Biochemist: The surface our binder covers is a patch of helix and neighbouring loops on molybdenum cofactor guanylyltransferase from Devosia.

The target sequence is MRRYGLILAGGQGERLGHVRKADLRIGGIRLIERVAARFSALETPILVSIAQEQHLALDGAIPLPDALPTRSGPMAGIYAALDYLGEEVDEQSVLIVAAVDTPFLPENYVARLTEPLAAGHTAAFARWNGTDYPTNAAFRIAEVRNHLRALPMDSRPNGPKSLLAALGAAPVEWSDSSGENPFANCNTLEELIFLGRRARDAAK

The 74-residue starting minibinder, our first baseline, is REEIERAMEKLKESVEDVPDDDVLEVIVRQLRQALESPNPTEEFKEVLDRVRKLLKDNSEFQEVLDAIEEVFLD

This is the structural model for those sequences.
Amino acid sequence: MRRYGLILAGGQGERLGHVRKADLRIGGIRLIERVAARFSALETPILVSIAQEQHLALDGAIPLPDALPTRSGPMAGIYAALDYLGEEVDEQSVLIVAAVDTPFLPENYVARLTEPLAAGHTAAFARWNGTDYPTNAAFRIAEVRNHLRALPMDSRPNGPKSLLAALGAAPVEWSDSSGENPFANCNTLEELIFLGRRARDAAK
Amino acid sequence: REEIERAMEKLKESVEDVPDDDVLEVIVRQLRQALESPNPTEEFKEVLDRVRKLLKDNSEFQEVLDAIEEVFLD
Repeated sequence: MRRYGLILAGGQGERLGHVRKADLRIGGIRLIERVAARFSALETPILVSIAQEQHLALDGAIPLPDALPTRSGPMAGIYAALDYLGEEVDEQSVLIVAAVDTPFLPENYVARLTEPLAAGHTAAFARWNGTDYPTNAAFRIAEVRNHLRALPMDSRPNGPKSLLAALGAAPVEWSDSSGENPFANCNTLEELIFLGRRARDAAK
Repeated sequence: REEIERAMEKLKESVEDVPDDDVLEVIVRQLRQALESPNPTEEFKEVLDRVRKLLKDNSEFQEVLDAIEEVFLD
């Protein structure tokens, strides 16, 4: 089973004063670097969905500018990755997706999300304490591509949550004893301060 | 308005011993957004008040916020 990684990094951080979230640091490390570390075991280059005018500062990664002006948000990044990978990927290939604003992904992120795919599910997504994280998900590439191509354009999902529902995706529950949310997002100043303190406390 | 922006940039440059988070950069950007809003005086003070509450335990940051507010009131 070949595994491909995609980081969704196209957001402008509107609630953070229009910063590039990927370049924000917590504990001295950029959000994109923290997320990319979860893909370090993959033998394929990391794909990174960015806005068309943005520069990507991540060594060895492949930037995927959003080429579809009628698509926005996480779905635009997923479409760009499916188009980039093309038809030559084998039927056992999977795409592991992470949002750039989840800097504390668990070390077993890739392994846990691929388990339902190996068991025959088309897709999987992260869940923690009953909350679903549809931008932290995994897909069987050939099957999701065929599913989307079989739909009329006006019937295609508008976002990852809808896509996962249409594919009958399996939830993957992270139920460890830590009590801290591994999928905590960084979208506001309050969250940036909280996650920064979390990063500093972990370094003690 | 240009004086306030220069003061914020100068203060950003002078606070070099910031924690390894980009909190100050985000604060400066939110204050700039407030100055460009339809109600700049009220929105600027709202951002300052929120930041003071969030960082109440950091006295050095409170001093930076005091300096920014003094420039704004001038």

How do they meet?

Structural biologist: Binder helices 2 and 3 cover the target's hydrophobic Leu189, Leu192 and Ile193, while helix 2 also lies along target loops that include Gly17, Val19 and Arg25. Every structure and outcome here is computed, and nothing is measured.

Biochemist: Round 1 is p.Asp20His + p.Leu55Gln. What do those binder residues touch?

Structural biologist: Asp20, in a loop, meets target Gly27 and forms a backbone hydrogen bond with Gly28; Leu55, in helix 3, rests on target Ile193. The pair brings a large predicted loss. No reliable pose emerges, though glutamine may be too polar for that isoleucine.

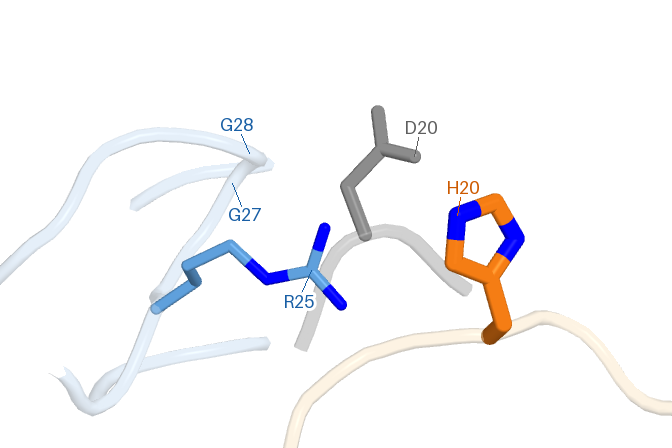
The p.Asp20His variant is laid onto the earlier pose near target Arg25, Gly27 and Gly28, with the old side chain gray, the new one orange and target residues blue. In every panel, a dashed line is a polar contact in that particular model; some don't hold up in repeat predictions, and the text doesn't count them.

Biochemist: And round 2, p.Arg29Thr + p.Leu54Phe?

Structural biologist: Arg29, in helix 2, lies against target Gly17 and Val19; Leu54, in helix 3, covers target Leu189, Glu190 and Ile193. The variant underperforms badly in silico, and its placement is uncertain. Threonine may lack the reach, or the ring may fit poorly.

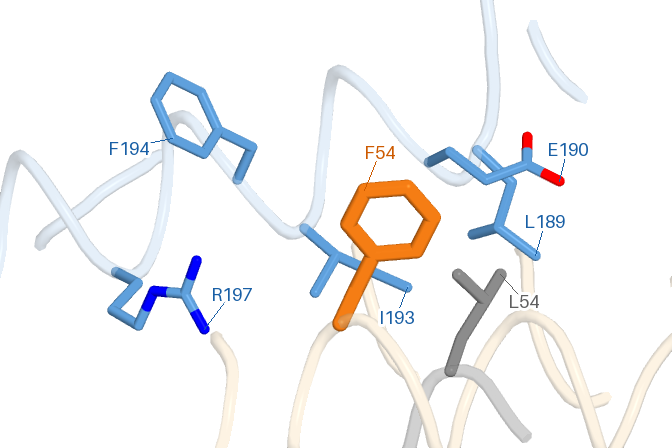
Edit p.Leu54Phe is shown with target Leu189, Glu190 and Ile193.

Biochemist: What about round 3, p.Asp22Glu + p.Leu54Asn?

Structural biologist: Besides that leucine, this replaces Asp22 in helix 2, which touches target Leu24 and holds target Arg25 through hydrogen bonds and a salt bridge. The result is far inferior by the score. With no dependable pose, lost hydrophobic cover at 54 is only a guess.

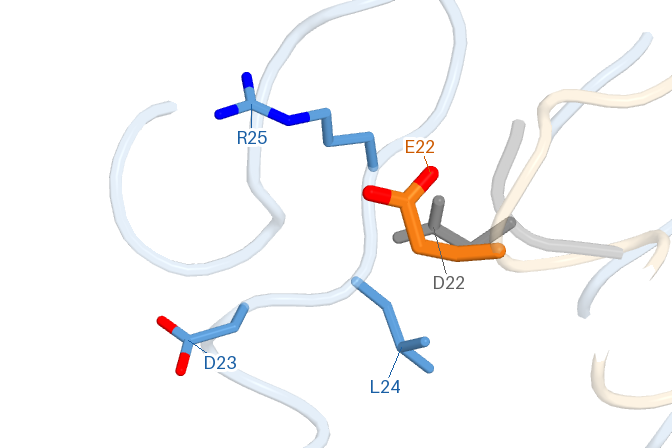
Edit p.Asp22Glu appears beside target Asp23, Leu24 and Arg25.

Biochemist: Round 4 combines p.Asp20Ala + p.Leu54Glu.

Structural biologist: The old residues meet the target's Gly27 loop and its helix, respectively. The predicted loss is large, with no settled pose. Glutamate could be repelled by target Glu190.

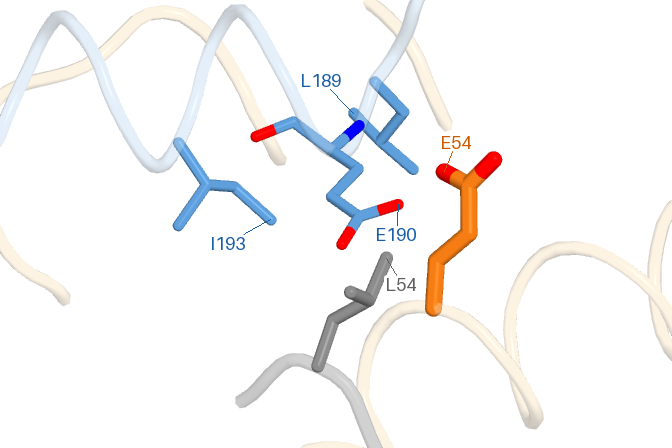
Edit p.Leu54Glu is drawn with target Leu189, Glu190 and Ile193.

Biochemist: How does round 5, p.Asp21Pro + p.Leu54Val, fare?

Structural biologist: Asp21, early in helix 2, hydrogen-bonds to target Gly27, touches Gly196 and pairs with Arg200. Replacing it along with Leu54 underperforms in silico. The pose is unresolved, but proline cannot make that salt bridge, and valine may fall short of the target helix.

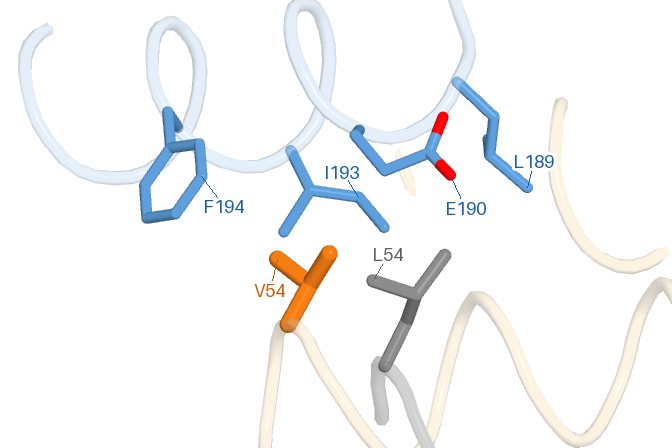
Edit p.Leu54Val is shown near target Leu189, Glu190 and Ile193.

Biochemist: Round 6 is p.Arg29Gln + p.Gln30Asn.

Structural biologist: Arg29 lies on the target's Gly17 loop, where binder Gln30 hydrogen-bonds to the backbone of target Arg15. A large predicted loss follows, without a trustworthy pose. Both replacements are shorter and may fail to reach the loop.

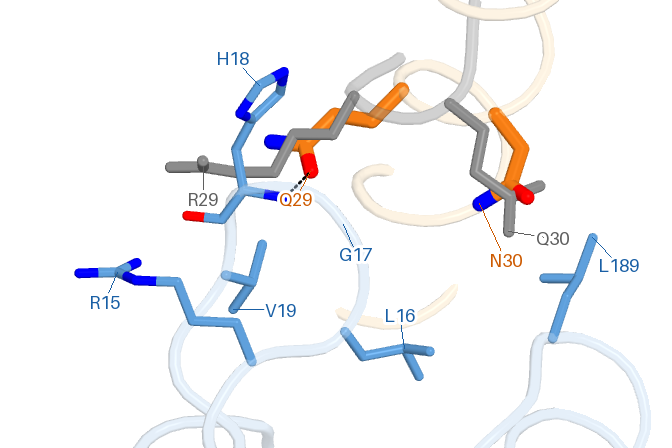
Edits p.Arg29Gln + p.Gln30Asn appear with target Arg15 through Val19.

Biochemist: And round 7, p.Asp20Glu + p.Val23Trp + p.Leu54Lys?

Structural biologist: Alongside the loop and helix contacts at 20 and 54, this changes Val23, which sits in helix 2 against target Leu192 and Ile193. It is far inferior by the score and cannot be placed reliably. Tryptophan may crowd valine's space, though any of the three could contribute.

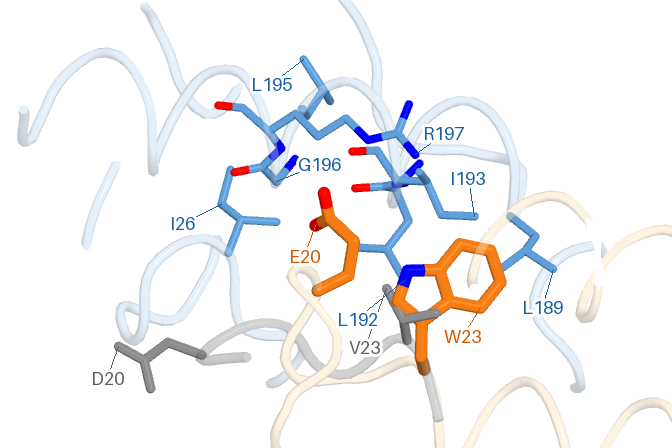
Edits p.Asp20Glu + p.Val23Trp are laid onto the earlier pose near target Leu192, Ile193 and Gly196.

Biochemist: Round 8 brings p.Gln30Asp + p.Gln33Thr.

Structural biologist: These helix 2 glutamines hydrogen-bond to target Arg15 and His18, respectively. The variant underperforms heavily in silico. Its pose is uncertain; perhaps the shorter side chains lose those bonds and offer nothing in return.

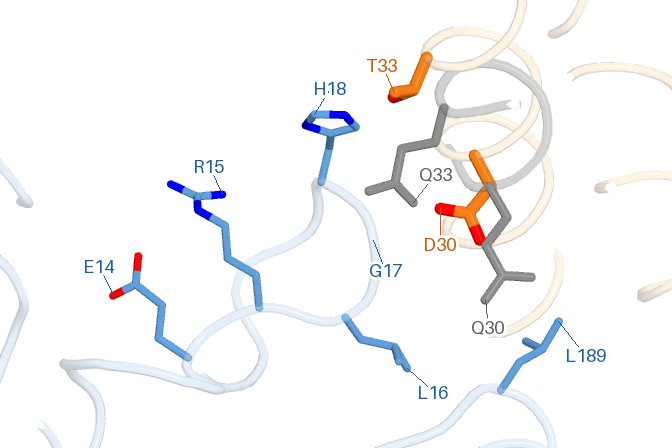
Edits p.Gln30Asp + p.Gln33Thr are shown with target Arg15, His18 and Leu189.

Biochemist: What happens in round 9, p.Asp22Ser + p.Gln30Leu?

Structural biologist: Asp22 has its salt bridge to target Arg25, and Gln30 its bond to target Arg15. Replacing both gives a predicted gain and becomes the baseline. Ser22 loses the bridge and the backbone-to-backbone bond, but still touches target Leu24 and Arg25 and hydrogen-bonds to the latter's backbone. Leu30 settles against target Leu189. Elsewhere, binder Arg29 gains a bond to the backbone of target Gly17, and Arg50 in helix 3 forms a salt bridge with target Glu190. Extra hydrophobic cover plausibly helps, but neither edit is tested alone.

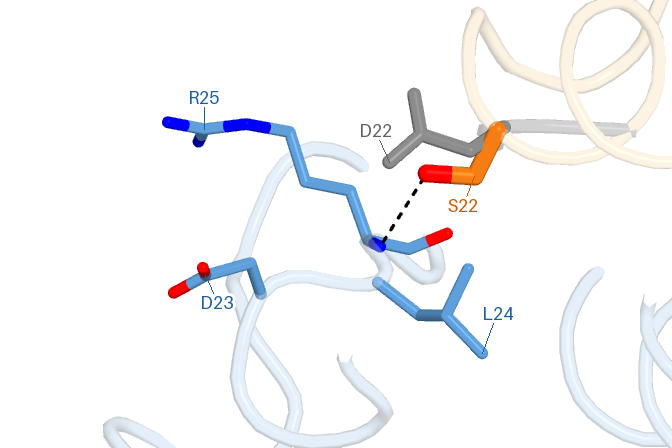
Edit p.Asp22Ser is drawn beside target Asp23, Leu24 and Arg25.

Biochemist: Round 10 is p.Ala7Val + p.Glu36Arg + p.Glu46Lys.

Structural biologist: They lie in helices 1, 2 and 3, respectively, and none keeps contact with the target. The predicted gain is large, so all three join the baseline. The new residues make no lasting contact either, although binder Arg29 adds a hydrogen bond to the backbone of target His18. Altered charge or helix packing might matter; the contacts hardly explain an effect this size.

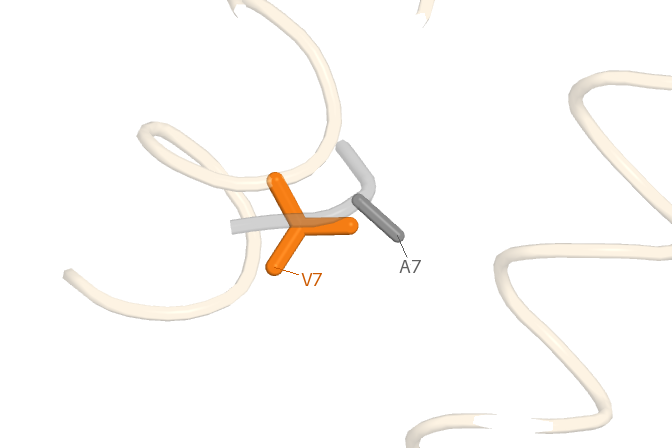
Edit p.Ala7Val is shown with no target residue near enough to draw.

Biochemist: And round 11, p.Glu25Ser + p.Arg50Phe + p.Leu54Trp?

Structural biologist: Glu25, in helix 2, grazes target Val19, Arg50 pairs with target Glu190, and Leu54 covers the target helix. This is far inferior by the score. Ser25 has no stable contact, Phe50 meets target Leu189, and Trp54 meets target Ile193 with a backbone hydrogen bond to Arg197. The salt bridge disappears and binder Leu55 leaves target Ile193, probably outweighing what the rings add.

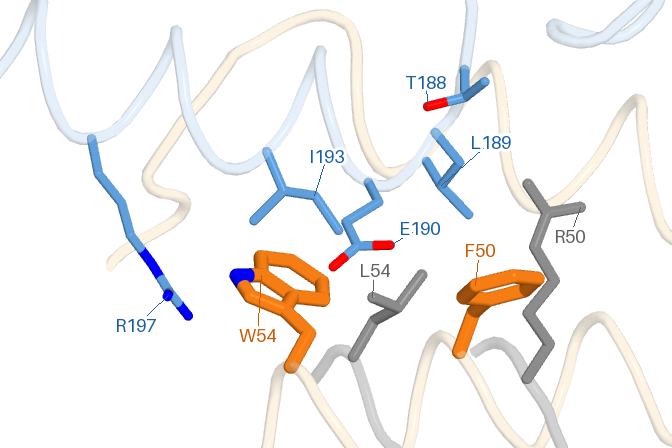
Edits p.Arg50Phe + p.Leu54Trp appear with target Leu189, Glu190, Ile193 and Arg197.

Biochemist: Round 12 combines p.Glu9Leu + p.Glu25Leu + p.Leu31Ser.

Structural biologist: Only Glu25 brushes the target, at Val19. The variant shows a large predicted loss. Leu25 now rests on that valine, while Leu9 and Ser31 stay out of the interface. The contacts don't explain it; serine might weaken helix 2 or its packing within the binder.

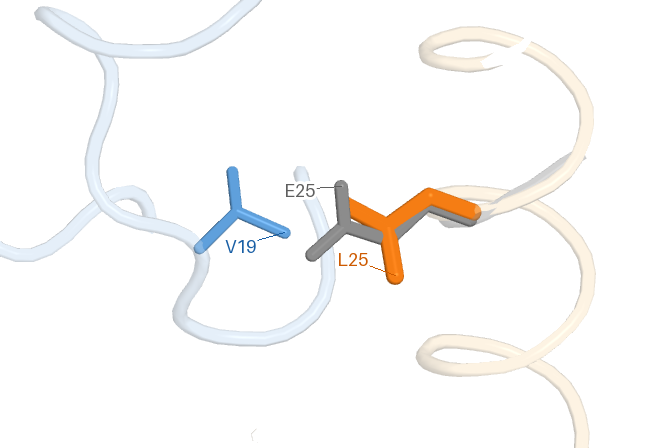
Edit p.Glu25Leu is shown beside target Val19.

Biochemist: What of round 13, p.Asp20Arg + p.Gln33Val?

Structural biologist: In this baseline, Asp20 only skims target Arg200, and Gln33 skims target Glu14 and His18. The pair underperforms greatly in silico. Both new residues make only glancing contacts. Binder Asp21 and Ser22 regain bonds seen at the start, but Arg29 loses its bonds to target Gly17 and His18, which may matter more.

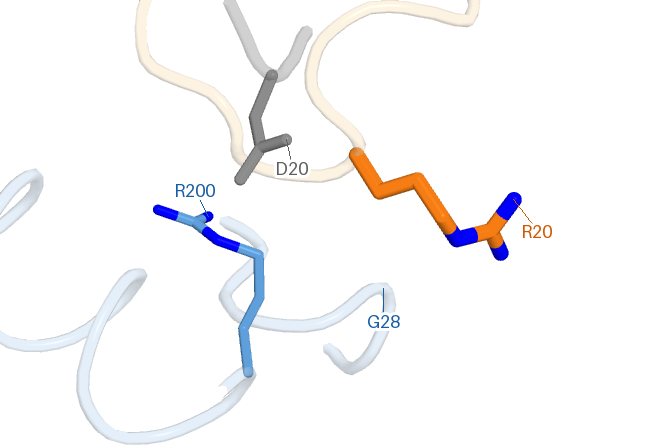
Edit p.Asp20Arg is drawn with target Gly28 and Arg200.

Biochemist: Round 14 is p.Leu30Glu + p.Arg50Lys + p.Leu54Asp.

Structural biologist: Both leucines cover target Leu189, and Arg50 pairs with target Glu190. There is a large predicted loss, and the pose shifts. Glu30 turns to target His18, Lys50 makes no salt bridge, and Asp54 scarcely reaches target Glu190. Carboxylates likely suit this hydrophobic patch poorly, since burying them costs their hydration.

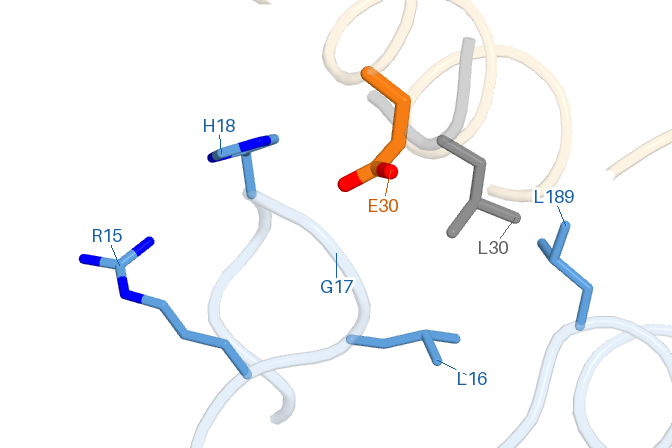
Edit p.Leu30Glu appears near target Arg15, His18 and Leu189.

Biochemist: And round 15, p.Val26Met + p.Arg29Gln + p.Val51Phe?

Structural biologist: Val26, in helix 2, nestles among target Leu16, Leu189 and Leu192; Arg29 holds the target loop; Val51, in helix 3, grazes target Leu189. The variant is inferior by the score. In a shifted pose, Phe51 leans on target Leu189, but Met26 keeps only target Leu192 and Gln29 lets go. The bulkier residues may push helix 2 from its seat, as binder Val23 and Leu30 also lose contacts.

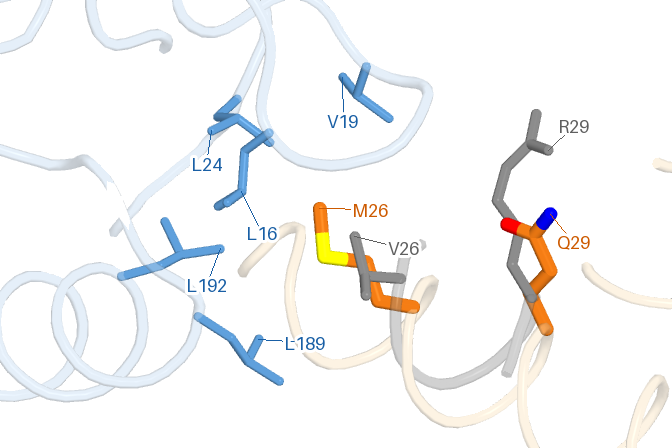
Edits p.Val26Met + p.Arg29Gln are shown near target Leu16, Val19 and Leu192, with the old binder laid onto the new pose.

Biochemist: Round 16 pairs p.Asp20Arg + p.Glu25Leu.

Structural biologist: The two acids lightly touch target Arg200 and Val19, respectively. The predicted loss is large. Arg20 makes a backbone hydrogen bond with target Gly28 and Leu25 lies against target Val19, so contacts offer no explanation. Added positive charge near the target's arginines is one possibility.

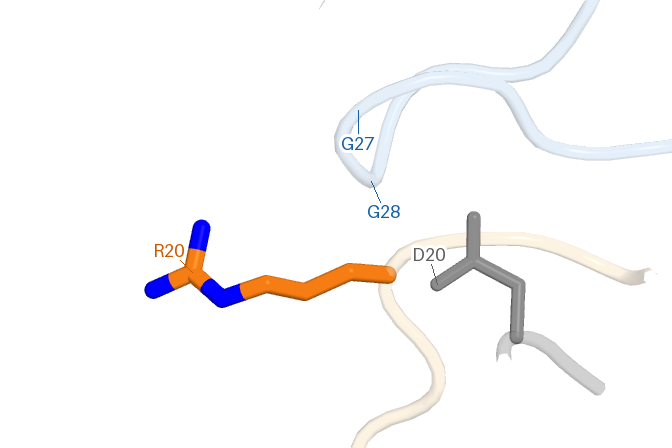
Edit p.Asp20Arg is shown by target Gly27 and Gly28, with the old binder laid onto the new pose.

Biochemist: How about round 17, p.Val23Ala + p.Gln33Asn?

Structural biologist: Val23 spans target Leu192 and Ile193, while Gln33 skims the target's His18 loop. This underperforms by a wide margin in silico. Ala23 keeps only target Leu192, Asn33 stays marginal, and binder Arg29 loses its bond to target His18. Alanine may be too small to fill the site.

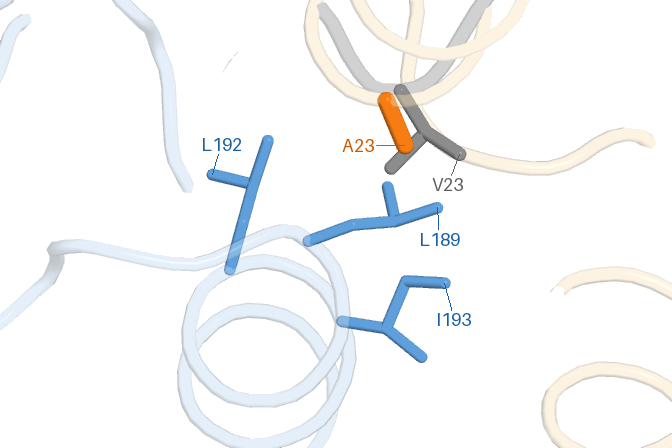
Edit p.Val23Ala is drawn with target Leu189, Leu192 and Ile193.

Biochemist: Round 18 is p.Val26Gln + p.Ile27Tyr + p.Leu30Gln.

Structural biologist: All three old residues reach from helix 2 to target Leu189. The result is far inferior by the score, with no credible pose. Polar groups probably spoil that hydrophobic face.

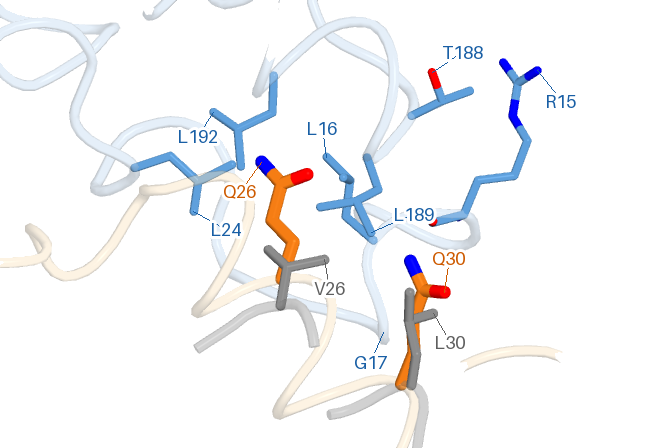
Edits p.Val26Gln + p.Leu30Gln are laid onto the earlier pose near target Leu16, Leu189 and Leu192.

Biochemist: Which design comes out best overall?

Structural biologist: The round 10 baseline, carrying p.Ala7Val + p.Asp22Ser + p.Gln30Leu + p.Glu36Arg + p.Glu46Lys. It far outperforms the start in silico, with a confidently modelled interface.

Its sequence is REEIERVMEKLKESVEDVPDDSVLEVIVRLLRQALRSPNPTEEFKKVLDRVRKLLKDNSEFQEVLDAIEEVFLD

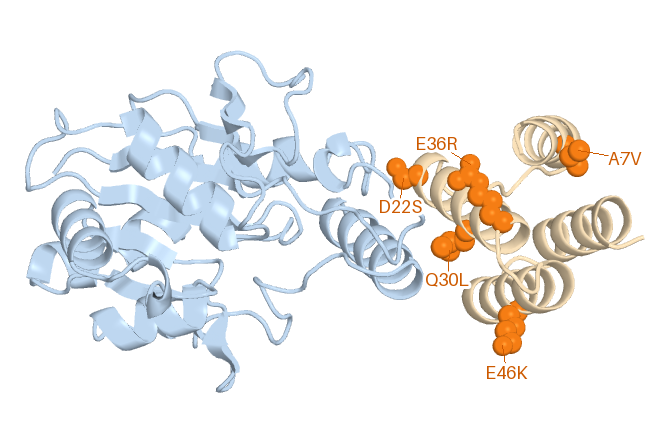
The whole final complex shows the target in pale blue, the binder in pale orange and side chains that differ from the start as orange spheres.

Biochemist: So what does this target want from a binder?

Structural biologist: The predictions favor an aliphatic face of binder Val23, Val26, Ile27, Leu30, Leu54 and Leu55 over target Leu189, Leu192 and Ile193. Around it, they favor a small hydrogen-bonding residue at 22 against target Arg25, a long arginine at 29 reaching the backbone of target Gly17 and His18, and another at 50 paired with target Glu190. Binder Val7, Arg36 and Lys46 are favored as a set, for unclear reasons.

Because edits always come in groups, single-position preferences remain inferences. Still, the predictions argue against polar, charged or aromatic replacements in the hydrophobic face, against shortening Arg29, and against replacing Asp20 or Glu25. Every variant that gives up Leu54 shows a predicted loss.